# Side-chain preferences of a nanobody against the protease Prp

A cysteine lies at one edge of the site studied here on Prp, the ribosomal processing cysteine protease of Lactobacillaceae. From there the site extends along a helix to a neighbouring strand. All structures and outcomes below came from computational prediction and may not match real binding.

Target sequence: MIETRRFNERQVSIRASGHAGFDLPGKDIVCAAVSILLEHTTQNLTSCRVNDDGINYKADVLNIDEGDKRLLRALGNTLATIAHQYPDNLSFTTKG

Starting nanobody (VHH): EVQLLESGGGLVQPGGSLRLSCAASGFNFSYSVMSWVRQAPGKGPEWVSGITRFLLTTYYARSVEGRFTISRDNSKNTLYLQMNSLRAEDTAVYYCAKVLYYEPKGGYFEPSHRGQGTLVTVSS

Predicted starting complex, target first:
Amino acid sequence: MIETRRFNERQVSIRASGHAGFDLPGKDIVCAAVSILLEHTTQNLTSCRVNDDGINYKADVLNIDEGDKRLLRALGNTLATIAHQYPDNLSFTTKG
Amino acid sequence: EVQLLESGGGLVQPGGSLRLSCAASGFNFSYSVMSWVRQAPGKGPEWVSGITRFLLTTYYARSVEGRFTISRDNSKNTLYLQMNSLRAEDTAVYYCAKVLYYEPKGGYFEPSHRGQGTLVTVSS
Repeated sequence: MIETRRFNERQVSIRASGHAGFDLPGKDIVCAAVSILLEHTTQNLTSCRVNDDGINYKADVLNIDEGDKRLLRALGNTLATIAHQYPDNLSFTTKG
Repeated sequence: EVQLLESGGGLVQPGGSLRLSCAASGFNFSYSVMSWVRQAPGKGPEWVSGITRFLLTTYYARSVEGRFTISRDNSKNTLYLQMNSLRAEDTAVYYCAKVLYYEPKGGYFEPSHRGQGTLVTVSS
């Protein structure tokens, strides 16, 4: 499950949890794709705080500029596509 | 139980090199963000370096950037720190740490667990 929540024009939270539907070690293609997308996006944002205990992931994005908006839109578009193609393995929602 | 066992510390001359290892067990090492933290005598803990779990993106404190290299071998559940061009101010106990919280651009990595450490002494 992935949820993005927009608090204002400059602040967004991204939450991700669970690997339901993919039990094979090293064969969880949806989990791998989502994990790489999140790492790639968060390391390229201007200001981001990540809490990752290996089970639950939360990224708090602060001070969003125009470049960050493009990155977040690209992430959201790709996650929506994956969720559409693999609805039993990924749910993606946007709030705010 | 999370277990982290550091090794490879010792006495080395200024300008020398050492490679630290950390054997990890009791958790899913390949799914964990990992870091090195050091503590010099009489000082508080100082974050040294961190490495992410999937893209293996590496981060360094300014004091060690260009001289130290963090790496991991997920097949061996082992974290490494290659330390080159060592200086007296690098003298410290070095700890391997499993990370809970970090800021990718800020160089801040908060450990959830750390090992007992390995002593590195840089002296003429």

Residues are numbered sequentially along each chain, without an antibody numbering scheme. Each design was made from the best one so far, called the parent, and compared with it.

## The helix and strand contacts of CDR2 and CDR3

The first design combined Phe54Tyr with Tyr102Val. Binder Phe54 had rested on target Ser35 and made a backbone hydrogen bond to Glu39, while binder Tyr102 had paired backbones with target Val50. The predicted effect was to reduce binding. No reliable pose emerged, so neither swap could be singled out.

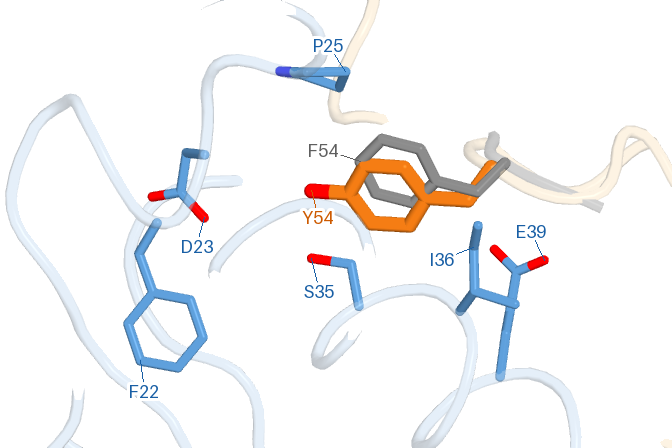
Phe54Tyr, with the old side chain gray, the new one orange, and target residues including Ser35, Ile36 and Glu39 blue. Only one of the repeated predictions is pictured each time, with dashes for its possible hydrogen bonds; the description keeps to bonds found in a majority of the models.

Tyr59Thr and Glu103Asp altered a tyrosine that grazed target Gln43 and a glutamate salt-bridged to target Arg49. The modelled hold on the target was about unchanged. Thr59 made no lasting contact, but Asp103 kept the salt bridge, suggesting that a shorter acid could serve in this setting.

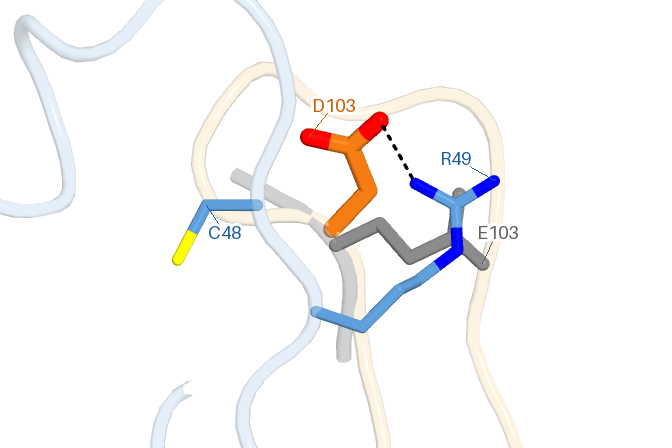
Glu103Asp beside target Cys48 and Arg49.

Leu100Asn came with Lys105Phe. The leucine had paired backbones with target Asp52 and touched Asp53, and the lysine had lain against target Asn44. The pair was predicted to roughly preserve affinity. Asn100 retained the backbone bond, which needs no particular side chain, and Phe105 settled on target Thr46.

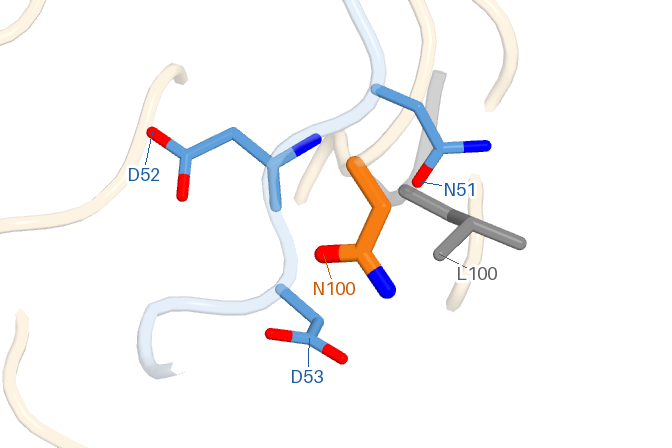
Leu100Asn beside target Asn51, Asp52 and Asp53.

Lys105Pro alone replaced the same lysine next to target Asn44. Computed binding was essentially unaltered, and the starting design remained the parent. The proline only brushed the target and binder Leu100 lost its backbone bond, perhaps offset by new packing, including binder Pro104 against target Cys48.

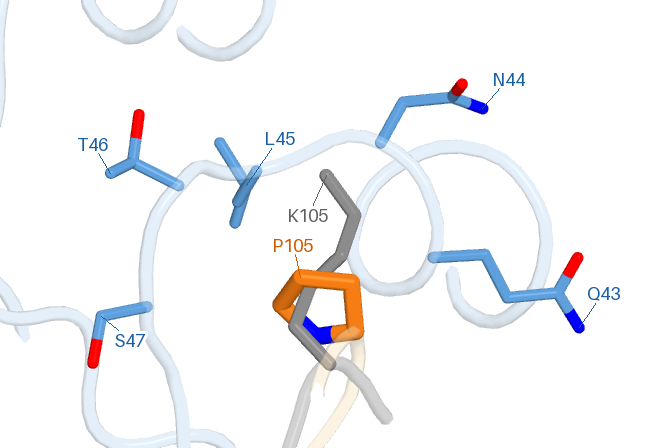
Lys105Pro near target residues Gln43 to Ser47.

Glu103Asp was next joined by Pro104Gly, changing both the partner of target Arg49 and a proline seated on target Gln43 and Val50. Together they sharply reduced predicted binding, and no dependable pose was found. Since Asp103 had been tolerated earlier, losing the proline's packing and rigidity seemed the likelier cause, although this was not isolated.

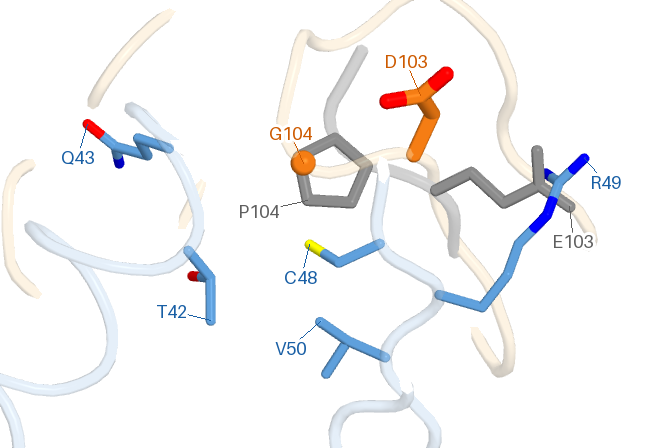
Pro104Gly and Glu103Asp near target Gln43, Arg49 and Val50.

Leu55Lys and Tyr101Glu replaced a leucine touching target Glu39 and His40 and a tyrosine lying on target Arg49. With these swaps the predicted hold tightened, and the design became the parent. Lys55 made no stable contact, but binder Leu56 now leaned on target Glu39, and Glu101 met target Arg49 and Asn51. An acid near the arginine plausibly helped, though either swap could have been responsible.

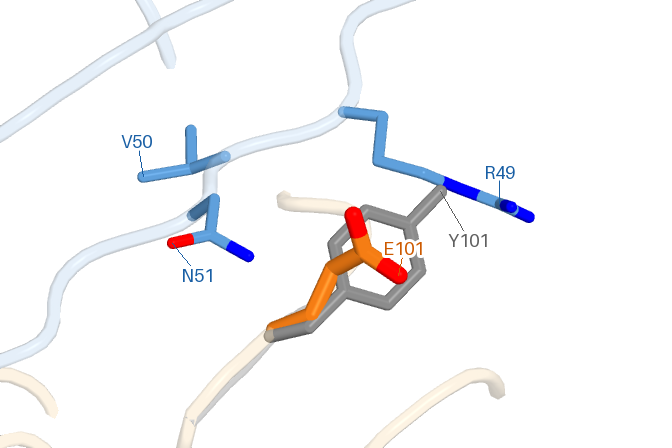
Tyr101Glu beside target Arg49, Val50 and Asn51.

## CDR3 along the strand

Glu101His exchanged that acid, which lay against target Arg49 and Asn51, for a largely neutral ring. It was predicted to reduce affinity. The histidine hydrogen-bonded to Asn51 but left Arg49, suggesting that contact with the arginine was worth more than the added bond.

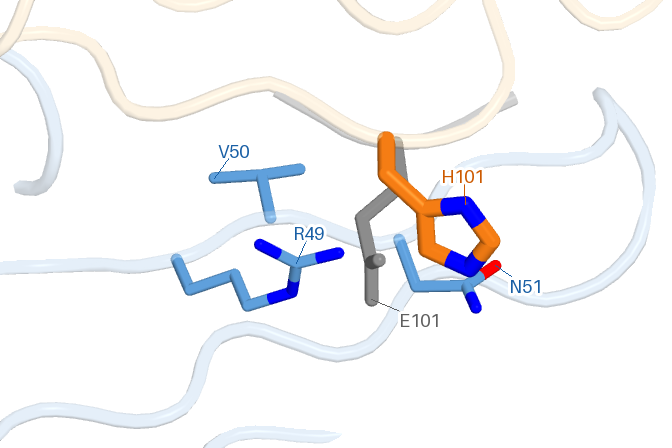
Glu101His beside target Arg49, Val50 and Asn51.

Lys105Pro was repeated in the new parent, where the lysine still touched target Asn44. Computed binding was much weaker. The proline now rested on target Cys48. The contacts did not explain why a previously neutral swap had become costly, but its effect evidently depended on the surrounding sequence.

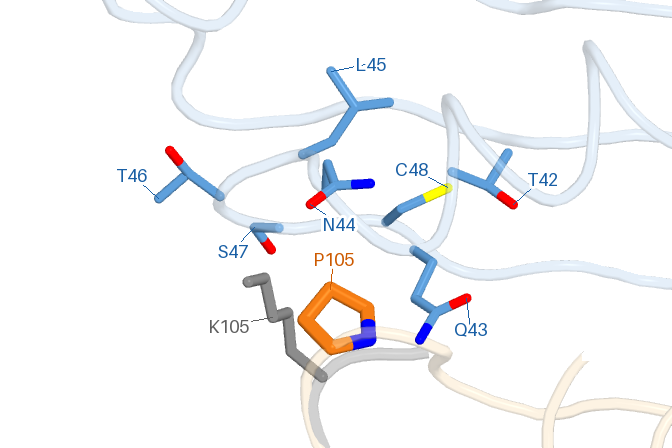
Lys105Pro near target residues Thr42 to Cys48.

Glu103Asp with Lys105Ile altered the residues meeting target Arg49 and Asn44. The expected effect was a large loss of binding. Asp103 only skimmed target Cys48, without a salt bridge, and Ile105 lay on target Ser47 and Cys48. The shorter acid may have held the arginine less dependably once a neighbour changed.

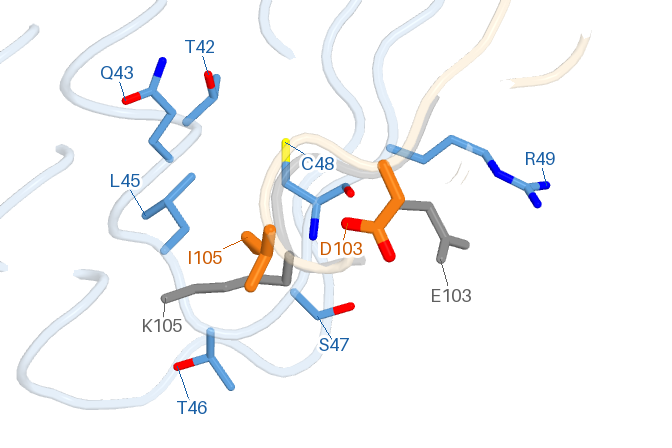
Lys105Ile and Glu103Asp near target Ser47, Cys48 and Arg49.

Tyr102Ile changed the residue that both covered target Val50 and paired with its backbone. The modelled hold loosened greatly, and the binder could not be placed with confidence. A branched aliphatic side chain apparently could not stand in for the phenol ring.

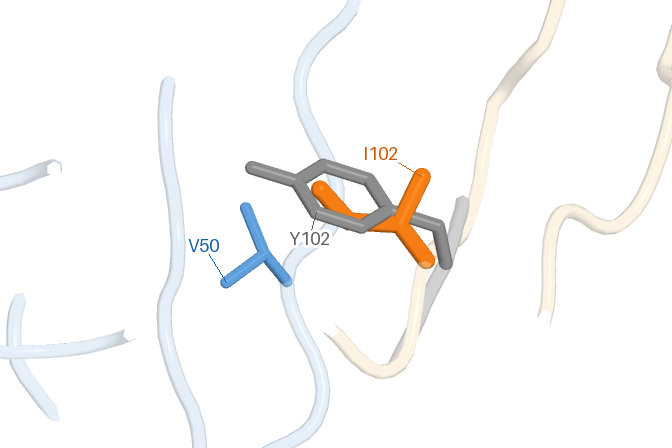
Tyr102Ile beside target Val50.

## Around target Glu39 and Arg49

Val33Ala was paired with Leu56Lys. The valine had made no steady contact, whereas the leucine had packed against target Glu39 and bonded to it through the backbone. The pair was predicted to lower affinity. Neither new residue engaged the target, and binder Thr57 switched its hydrogen bond from target Gln43 to Glu39. Loss of the leucine's packing was a plausible cause, though the swaps were not separated.

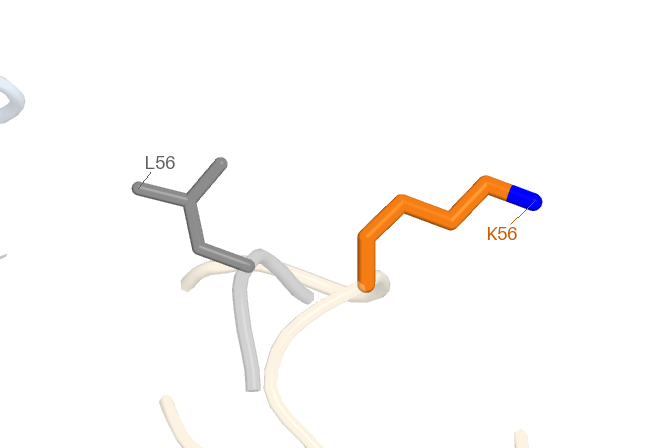
Leu56Lys, with the old binder laid onto the new pose and no target residue near enough to draw.

Glu101Tyr and Lys105Pro replaced the acid on target Arg49 and Asn51 and the lysine on target Asn44. Weaker binding was computed. Tyr101 kept both neighbours, but Pro105 made only glancing contacts, and binder Leu100 lost its packing and its backbone bond to target Asp52. Poorer pairing with the strand may have explained the decline.

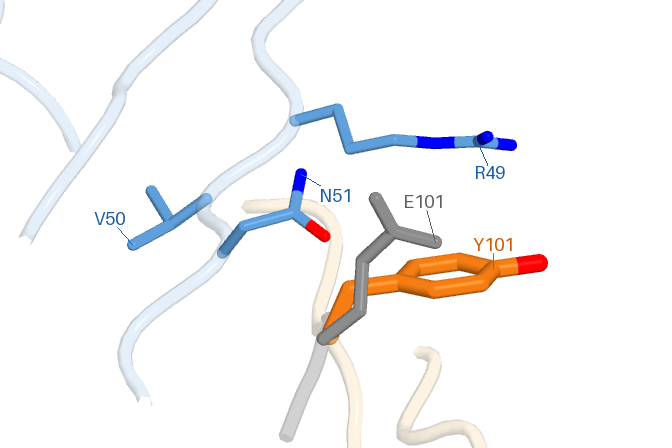
Glu101Tyr beside target Arg49, Val50 and Asn51.

Phe54His changed the ring lying across target Ser35, Ile36 and Glu39. It boosted predicted binding and was carried forward. The histidine kept that packing and hydrogen-bonded to Ser35 and the Ile36 backbone, with a backbone bond to Glu39 as well. Binder Arg53 also reached target Ser35. A smaller, polar ring probably suited this partly polar face of the helix.

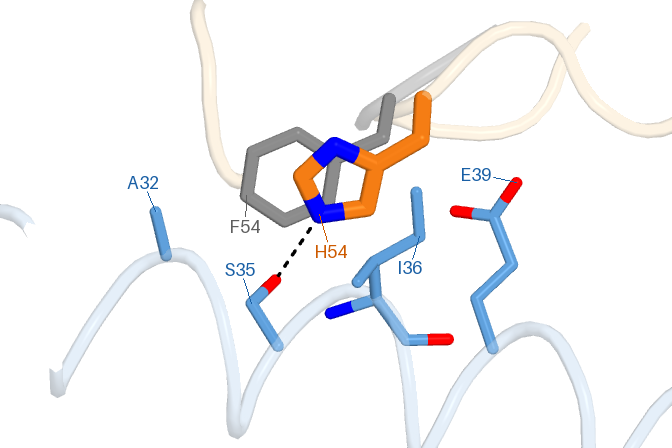
Phe54His against target Ala32, Ser35, Ile36 and Glu39.

Glu103Tyr removed the charge from the salt-bridge partner of target Arg49. The predicted hold loosened. The tyrosine still lay on the arginine, and binder Glu101 took over the salt bridge, but this apparently did not make up for the missing acid.

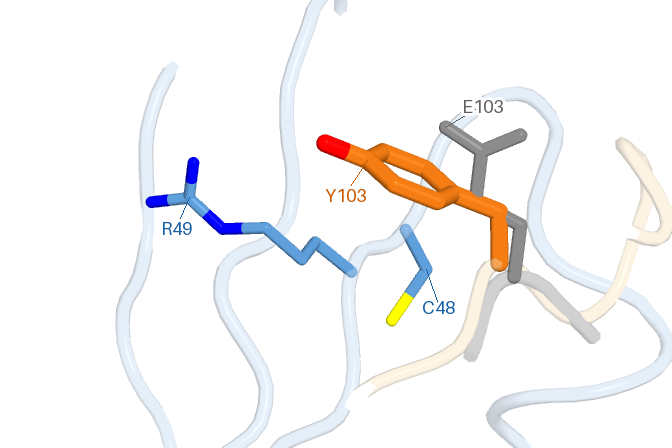
Glu103Tyr beside target Cys48 and Arg49.

Leu56Gly deleted a side chain that now rested on target Glu39 and His40. It was predicted to reduce affinity severely, and no trustworthy pose remained. Glycine probably both removed the packing and loosened a loop whose backbone bonded to the helix.

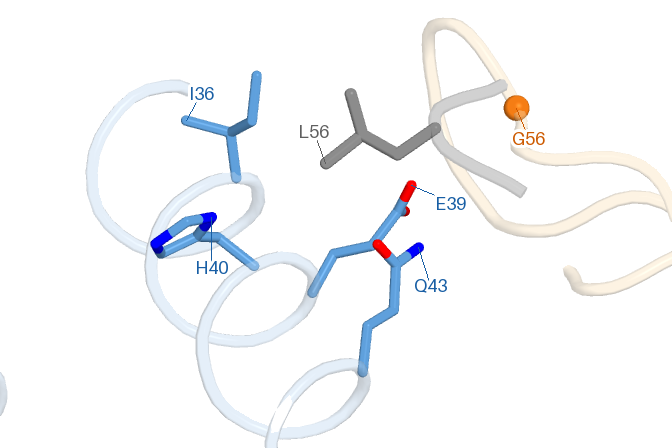
Leu56Gly laid onto the parent's pose, near target Ile36, Glu39, His40 and Gln43.

## The cysteine edge and the middle of the site

Asn28Arg came with Arg53Ser. The asparagine had no stable contact, while Arg53 had hydrogen-bonded to target Ser35 and Glu39 and formed a salt bridge with Asp52. Tighter binding was computed, and this design became the parent. Arg28 only grazed target His19, Cys31 and Gly54, and Ser53 kept just the backbone bond to Glu39. Binder His54 lost its bond to target Ile36, but binder Tyr31 settled onto target Ala32 and Ser35. The smaller serine may have made room for it, although neither swap was tested alone.

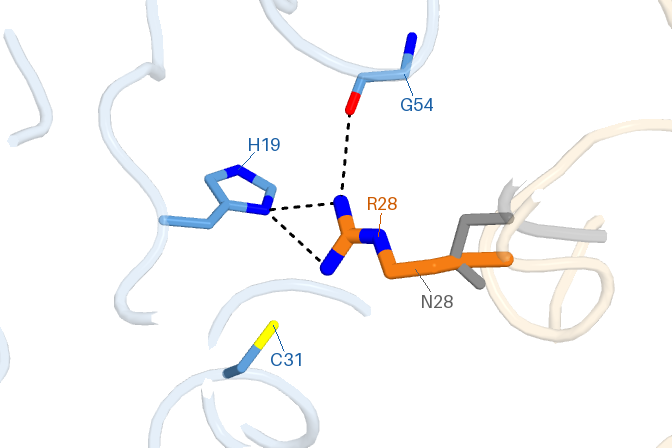
Asn28Arg near target His19, Cys31 and Gly54.

Tyr102Ile was tried again in this parent, where the tyrosine held target Val50 and also hydrogen-bonded to target Gln43. The swap cut predicted binding steeply and left no reliable pose. Isoleucine offered neither the ring nor the hydroxyl, which probably accounted for the loss.

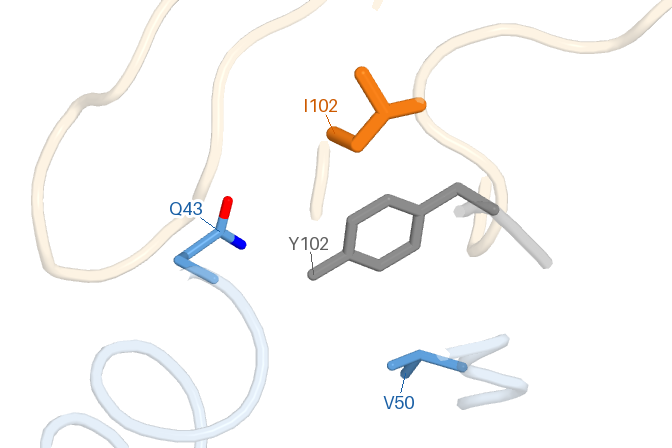
Tyr102Ile laid onto the parent's pose, beside target Gln43 and Val50.

Tyr102Asn put a small polar residue at the same contact with target Gln43 and Val50. The modelled hold loosened greatly, again without a credible pose. Hydrogen-bonding ability alone seemed insufficient without the tyrosine's reach and flat surface.

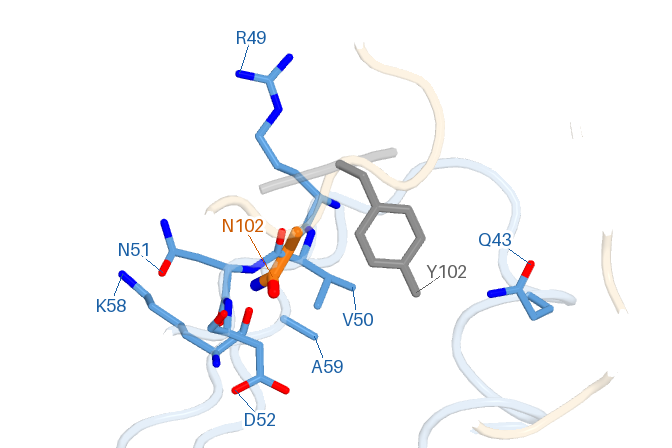
Tyr102Asn laid onto the parent's pose, near target Gln43, Val50 and Asp52.

## What the target favored

The best design carried Asn28Arg, Arg53Ser, Phe54His, Leu55Lys and Tyr101Glu. It was predicted to bind far better than the start, with moderate confidence in the modelled interface.

Final sequence: EVQLLESGGGLVQPGGSLRLSCAASGFRFSYSVMSWVRQAPGKGPEWVSGITSHKLTTYYARSVEGRFTISRDNSKNTLYLQMNSLRAEDTAVYYCAKVLEYEPKGGYFEPSHRGQGTLVTVSS

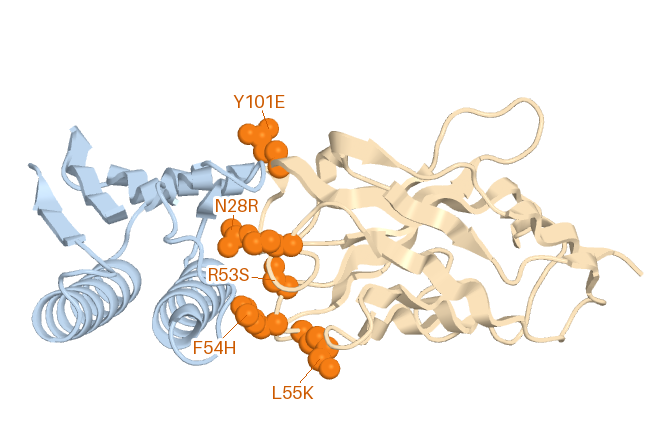
The final complex, with the target pale blue, the binder pale orange and the side chains that differ from the start as orange spheres.

On the helix, the predictions favored a CDR2 that surrounded target Glu39 with hydrogen bonds from binder Thr52 and the backbone of positions 53, 54 and 56. Histidine was preferred at 54, where it could both pack and bond to target Ser35, and leucine at 56. Binder Tyr31 added packing, while binder Thr57 and Tyr59 bonded to target Gln43. Arg28, Ser53 and Lys55 entered the binder only in paired swaps, so their separate value remained uncertain.

Along the strand, the predictions favored backbone pairing of binder positions 100 and 102 with target Asp52 and Val50, with tyrosine at 102, probably proline at 104, and glutamates at 101 and 103 beside target Arg49. They argued against glycine at 56, smaller non-aromatic residues at 102 and the loss of either acid. Lysine was the safest choice at 105, because replacements there were tolerated only in the starting sequence.